# Side-chain swaps in an antibody Fv against an Actinomycetota methyltransferase domain

The antibody covers a patch of loops, strands and a helix end on a methyltransferase domain-containing protein from Actinomycetota. An acidic loop runs through this surface, with arginines and nonpolar side chains nearby.

Target: MAETEGTRTFAVAGTTYDSFMGRYSVPLAALFADAAGVTTGRQAVDVGCGPGALTTVLVERLGADAVLACDPSPSFVQECSARLPGVAVREGRAEELPFADDVADLALAQLVLHFVSDAHRAAQEMARVVRPGGTVAACVWDFANGM

Starting Fv: VH: EVQLVESGGGLIQPGGSLRLSCAASGLTLSNYAMSWVRQAPGKGLEWVSVIRRGGLTDYADSVKGRFTISRDNSKNTLYLQMNSLRAEDTAVYYCARKYNRIESWGQGTLVTVSS VL: DIQMTQSPSSLSASVGDRVTITCQASQDISIFVNWYQQKPGKAPKLLIYDAKTLHTGVPSRFSGSGSGTDFTFTISSLQPEDIATYYCQQKLLYPYTFGQGTRLEIK

Every structure and outcome here is computed, and nothing is measured. Binder residues are marked HC (heavy chain) or LC (light chain), and unmarked residues belong to the target. Numbering is sequential along each chain, not an antibody scheme.

## HC Arg53Thr + LC Asp50Asn

HC Arg53 forms a salt bridge with target Asp102, lies against Arg128 and hydrogen-bonds to the backbone of Ala127, Arg128 and Val130. LC Asp50 only grazes Gln43. The mutant is predicted to bind far worse than the start and has no reliable placement. Threonine's lack of charge and reach is the likely cause, though the swaps are not separated.

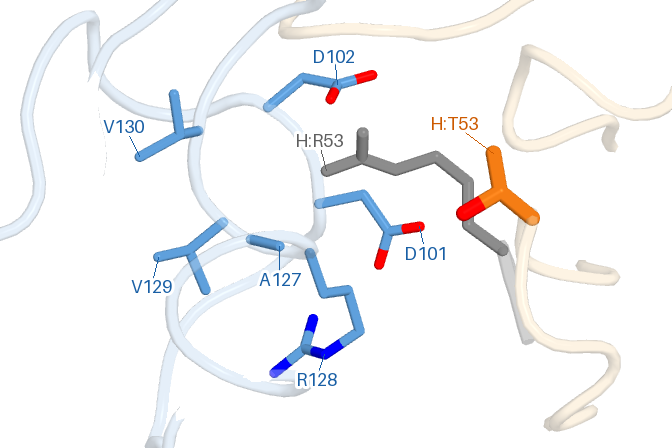
HC Arg53Thr laid onto the earlier pose near Asp102, Ala127, Arg128 and Val130, with the old side chain gray, the new one orange and target residues blue. These views use one predicted model apiece and draw its polar contacts as dashes; some don't hold up in repeat predictions, and the text doesn't count them.

## HC Leu56Phe + HC Tyr99Ile

Neither original residue is in lasting contact with the target. The modelled interaction gets much weaker. The replacements find no steady partners either, and LC Ser30 gains a hydrogen bond to the Asp65 backbone, so the contacts leave this loss unexplained.

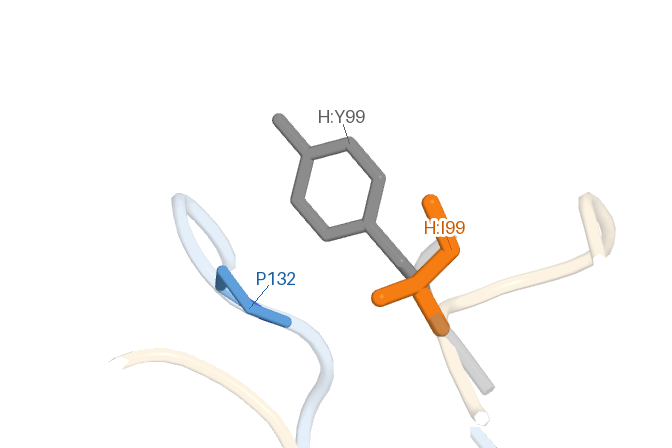
HC Tyr99Ile with target Pro132.

## LC Leu93Lys + LC Tyr96Trp

In CDR-L3, LC Leu93 rests against Arg90 and LC Tyr96 against Ala100. Predicted binding is sharply reduced, and the binder's position becomes uncertain. Lysine may be repelled by Arg90, or tryptophan may be too large for the space beside Ala100.

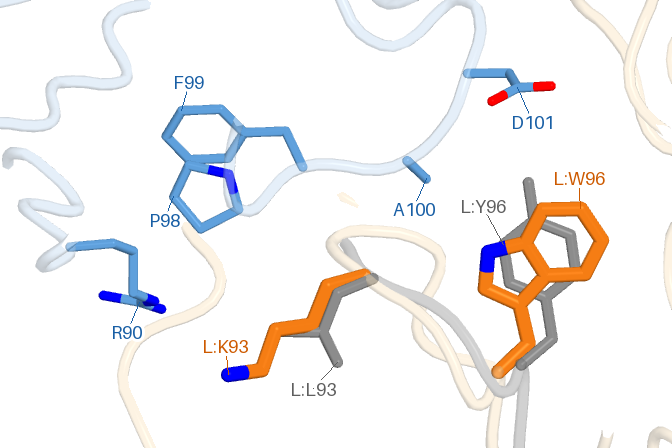
LC Leu93Lys + LC Tyr96Trp near target Arg90 and Pro98 through Asp101.

## HC Tyr99Leu + LC Tyr94Gly

HC Tyr99 has no regular partner, whereas LC Tyr94 covers Ala100 and Asp101 and hydrogen-bonds to the latter. The pair is predicted to destabilize the complex severely. No dependable pose emerges. Glycine offers neither ring nor hydroxyl and may also loosen CDR-L3, making it the likelier culprit.

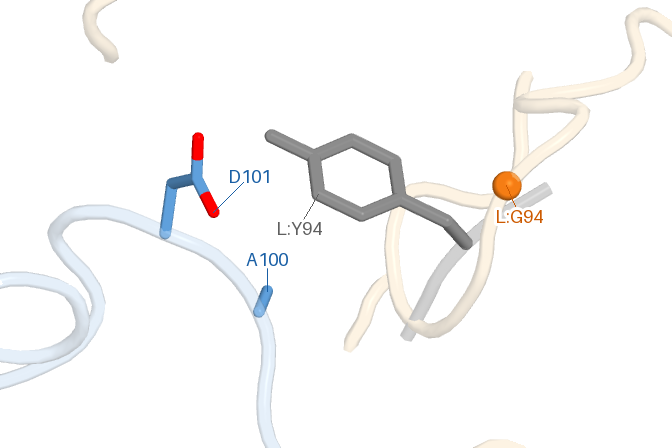
LC Tyr94Gly beside target Ala100 and Asp101.

## HC Lys98Asn + LC Leu93Phe

HC Lys98, in CDR-H3, brushes Asp102, while LC Leu93 leans on Arg90. This mutant is predicted to bind better and becomes the best design so far, carrying both swaps forward.

HC Asn98 still just brushes Asp102. LC Phe93 keeps Arg90 and reaches Pro98 and Phe99, and LC Tyr94 adds a hydrogen bond to the Asp101 backbone. A closer fit of CDR-L3 may help, but either swap could be responsible.

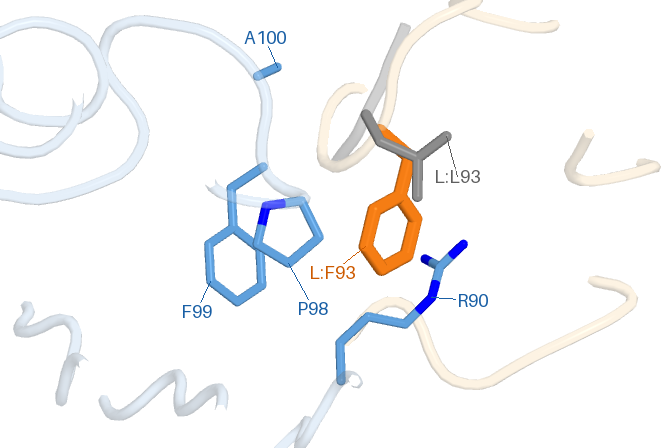
LC Leu93Phe with target Arg90, Pro98 and Phe99.

## HC Arg52Phe + HC Tyr99Leu

HC Arg52, in CDR-H2, sits against the likewise positive Arg128. HC Tyr99 now contacts Asp102, Arg131 and Pro132. By the score, the mutant is far inferior to the best design so far, and it cannot be placed with confidence. Any relief of charge repulsion may be outweighed by a nonpolar ring among charged groups, or by losing the tyrosine's packing.

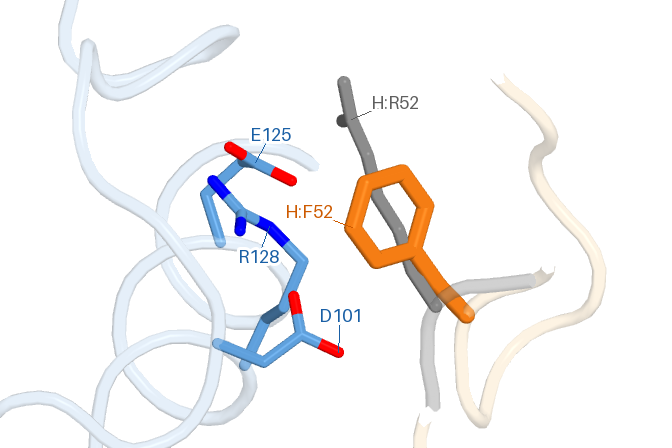
HC Arg52Phe near target Asp101, Glu125 and Arg128.

## LC Leu92Met

LC Leu92 nestles against Leu68 and Phe99, and its backbone hydrogen-bonds to that of Ala100. With this swap alone, predicted binding is greatly reduced and the pose is unresolved. Methionine is also hydrophobic, so the site probably depends on leucine's branched shape, which may help keep the backbones aligned.

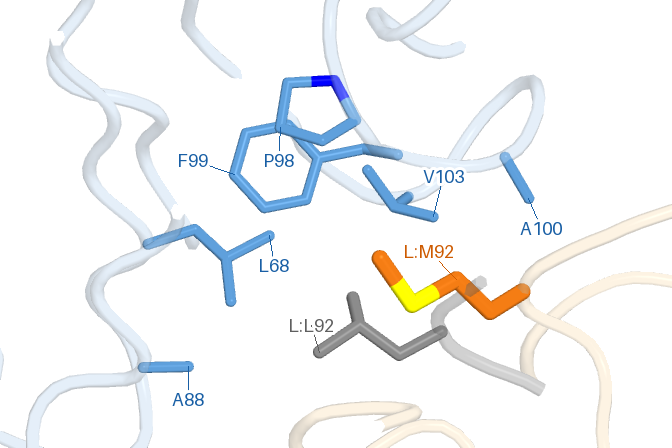
LC Leu92Met among target Leu68, Phe99, Ala100 and Val103.

## HC Asn100Glu + LC Leu92Asp

HC Asn100 skims Asp102, Val103 and Arg131, and LC Leu92 engages Leu68, Phe99 and the Ala100 backbone. The modelled interaction gets far weaker, with no trustworthy geometry. Aspartate would be costly to bury against nonpolar residues, and glutamate may be repelled by Asp102.

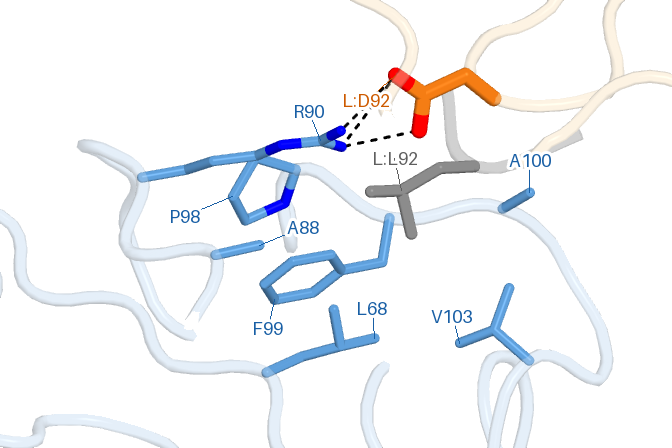
LC Leu92Asp with target Leu68, Phe99 and Ala100.

## HC Ala33Tyr + HC Asn100Glu

HC Ala33, in CDR-H1, touches Asp101, and HC Asn100 lies at the fringe of Asp102, Val103 and Arg131. The mutant is predicted to bind much worse.

HC Tyr33 still meets Asp101, but HC Glu100 puts negative charge near Asp102. HC Arg53 loses backbone hydrogen bonds involving Asp101, Ala127 and Arg128. Its new contact with Pro132 and a salt bridge from HC Arg52 to Asp101 do not compensate. Added bulk, repulsion or both probably shift the heavy chain.

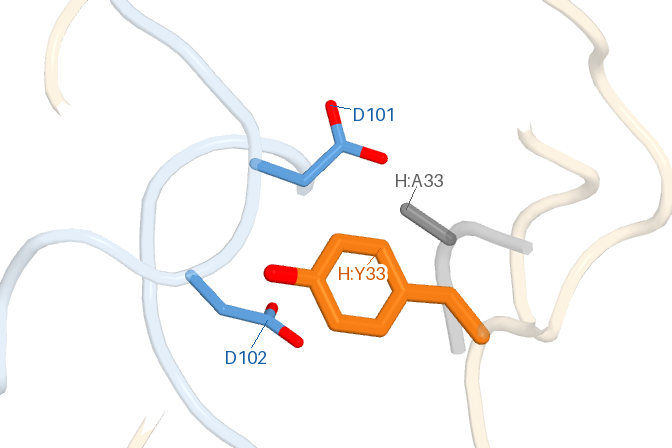
HC Ala33Tyr beside target Asp101 and Asp102.

## LC Phe93Val

The ring of LC Phe93 spans Arg90, Pro98 and Phe99. Predicted binding is improved, and valine joins HC Asn98 in the best design so far. LC Val93 contacts only Arg90, so the ring's wider reach is dispensable. The contacts do not explain the gain, though a compact, beta-branched residue may suit the loop's conformation.

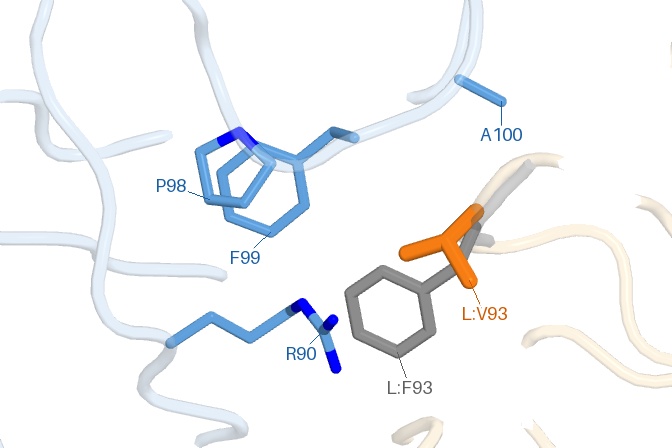
LC Phe93Val near target Arg90, Pro98 and Phe99.

## LC Tyr96Leu

LC Tyr96 lies against Ala100. Predicted binding is essentially unchanged, and tyrosine stays. LC Leu96 scarcely reaches Ala100, which suggests that close packing here contributes little.

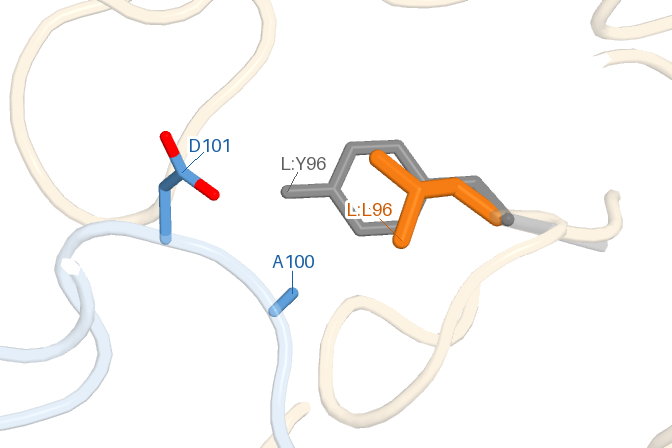
LC Tyr96Leu with target Ala100 and Asp101.

## HC Arg52His + LC Phe32Ile

HC Arg52 contacts Asp101 and Arg128, close to the latter's positive charge. LC Phe32, in CDR-L1, rests on Leu68 and Val103. Together the swaps are predicted to stabilize the complex, and both enter the best design so far.

HC His52 keeps both neighbors and hydrogen-bonds to Asp101, while LC Ile32 only grazes Gln43 and Val103. Elsewhere HC Tyr32 gains contact with Pro132, HC Tyr99 stops packing against Asp102, and LC Tyr94 loses its bond to the Asp101 backbone. Histidine, mostly neutral yet polar unlike phenylalanine, plausibly suits a spot between an acid and an arginine, but its contribution is not isolated.

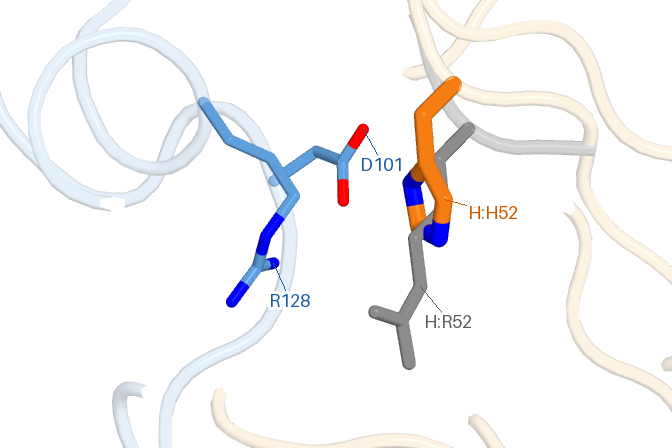
HC Arg52His with target Asp101 and Arg128.

## LC Ile31Lys + LC Tyr94Arg

LC Ile31 touches Asp65, and LC Tyr94 lies over Ala100 and Asp101, hydrogen-bonding to the aspartate. The result is markedly inferior by the score.

LC Lys31 contacts Gln43 and Asp65. LC Arg94 makes a salt bridge with Asp101 but also approaches Arg128. HC Tyr32 loses Pro132, HC Ala33 loses Asp101, and HC Arg53 loses its bond to the Arg128 backbone. Repulsion and a disturbed heavy chain may cost more than the salt bridge returns.

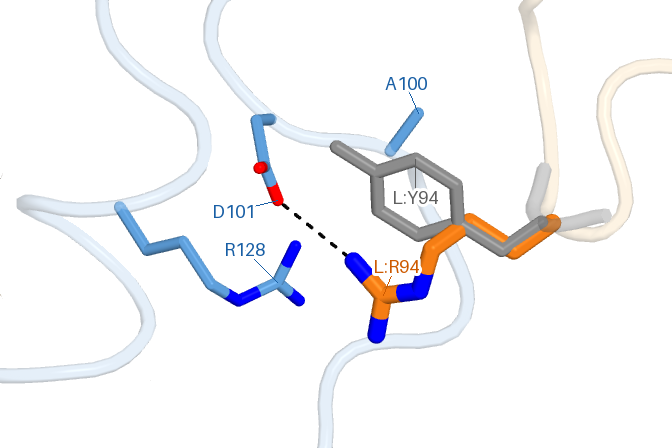
LC Tyr94Arg near target Ala100, Asp101 and Arg128.

## HC Arg101Lys + LC Asp50Gln

HC Arg101 forms a salt bridge with Asp105 and a hydrogen bond with Gln43, while sitting near Arg131. LC Asp50, in CDR-L2, now also bonds to Gln43. The modelled interaction stays about the same, and neither swap is kept. LC Gln50 preserves its bond, but HC Lys101 makes no persistent contact. Perhaps repulsion from Arg131 offsets much of what the arginine's bonds provide.

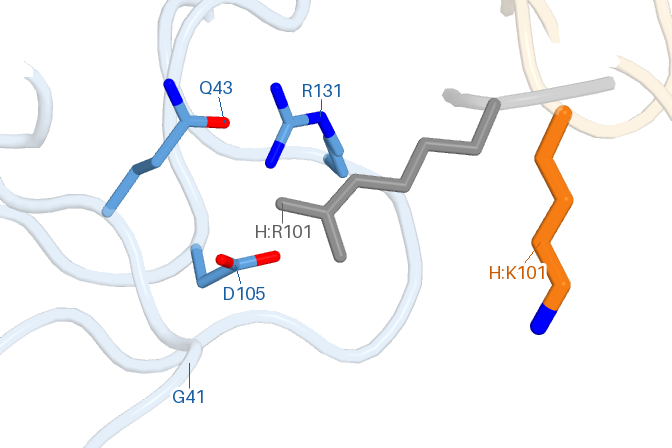
HC Arg101Lys with target Gln43, Asp105 and Arg131.

## HC Arg53Gly + LC Ser30Arg

HC Arg53 holds Asp102 and the backbone of Ala127, Arg128 and Val130, while LC Ser30 hydrogen-bonds to the Asp65 backbone. Predicted binding is heavily reduced, leaving no clear pose. Glycine cannot replace the arginine's side-chain bonds, and the long new light-chain residue may not fit where serine does.

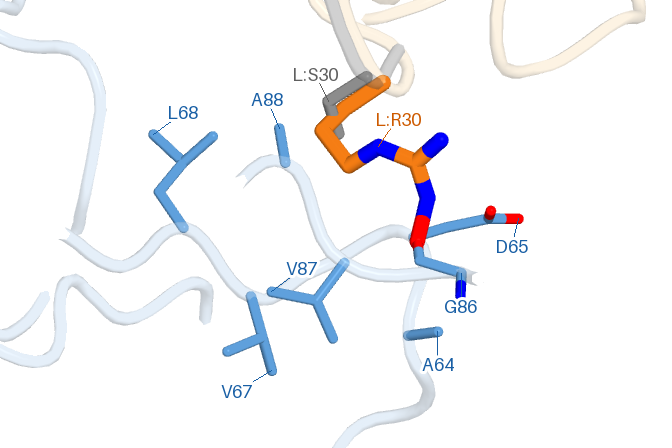
LC Ser30Arg near target Asp65, Leu68 and Ala88.

## HC Arg53Thr + LC Leu92Asp

HC Arg53 links Asp102 with the backbone at the helix end, and LC Leu92 meets Leu68, Phe99 and Ala100. This combination is predicted to bind far worse, and its placement is unreliable. It probably removes a polar anchor and a hydrophobic anchor at once.

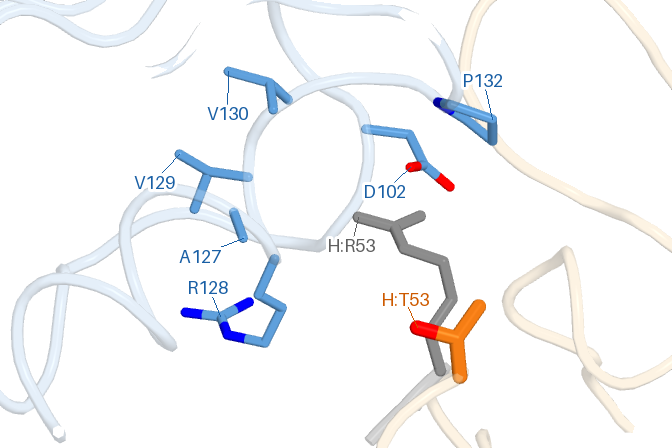
HC Arg53Thr laid onto the earlier pose, with target Asp102, Ala127, Arg128 and Val130.

## The resulting design

The best design overall carries HC Arg52His + HC Lys98Asn + LC Phe32Ile + LC Leu93Val. It is predicted to bind far better than the start, with a confidently modelled interface.

Final Fv: VH: EVQLVESGGGLIQPGGSLRLSCAASGLTLSNYAMSWVRQAPGKGLEWVSVIHRGGLTDYADSVKGRFTISRDNSKNTLYLQMNSLRAEDTAVYYCARNYNRIESWGQGTLVTVSS VL: DIQMTQSPSSLSASVGDRVTITCQASQDISIIVNWYQQKPGKAPKLLIYDAKTLHTGVPSRFSGSGSGTDFTFTISSLQPEDIATYYCQQKLVYPYTFGQGTRLEIK

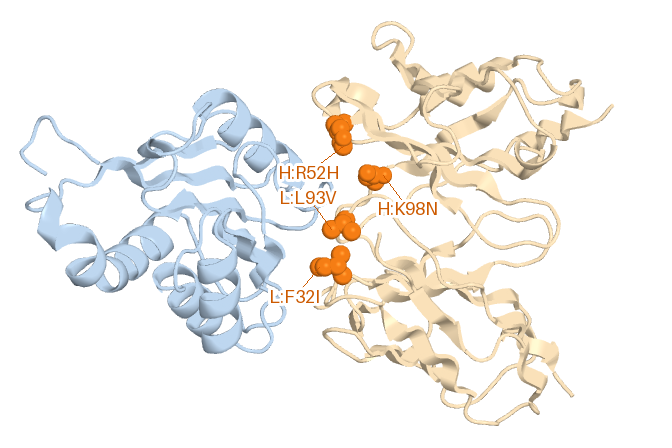
The whole final complex, with the target pale blue, the binder pale orange and side chains that differ from the start as orange spheres.

## What this target wants from a binder

The predictions favor gripping the target's Phe99 to Asp102 loop with both chains. The clearest case is LC Leu92 against Leu68 and Phe99, where even methionine is a poor substitute. HC Arg53 supplies a long, positive hydrogen-bond donor for Asp102 and the helix end, and LC Tyr94 a neutral ring and hydroxyl for Ala100 and Asp101. Every mutant replacing either is predicted to bind far worse, although each includes a second swap.

Around this core, the predictions favor compact valine over phenylalanine at LC 93. On the weaker evidence of paired swaps, they also favor histidine at HC 52 and a small residue at HC 33. Mutants that replace HC Tyr99 fare badly too, so it is worth retaining. LC Tyr96 and HC Arg101 appear more tolerant despite their contacts.

The models argue against charge at LC 92, an acid at HC 100 near Asp102, and new positive residues beside Arg90 or Arg128. Acids and arginines lie so close on this surface that a charge attracted by one can be repelled by its neighbor.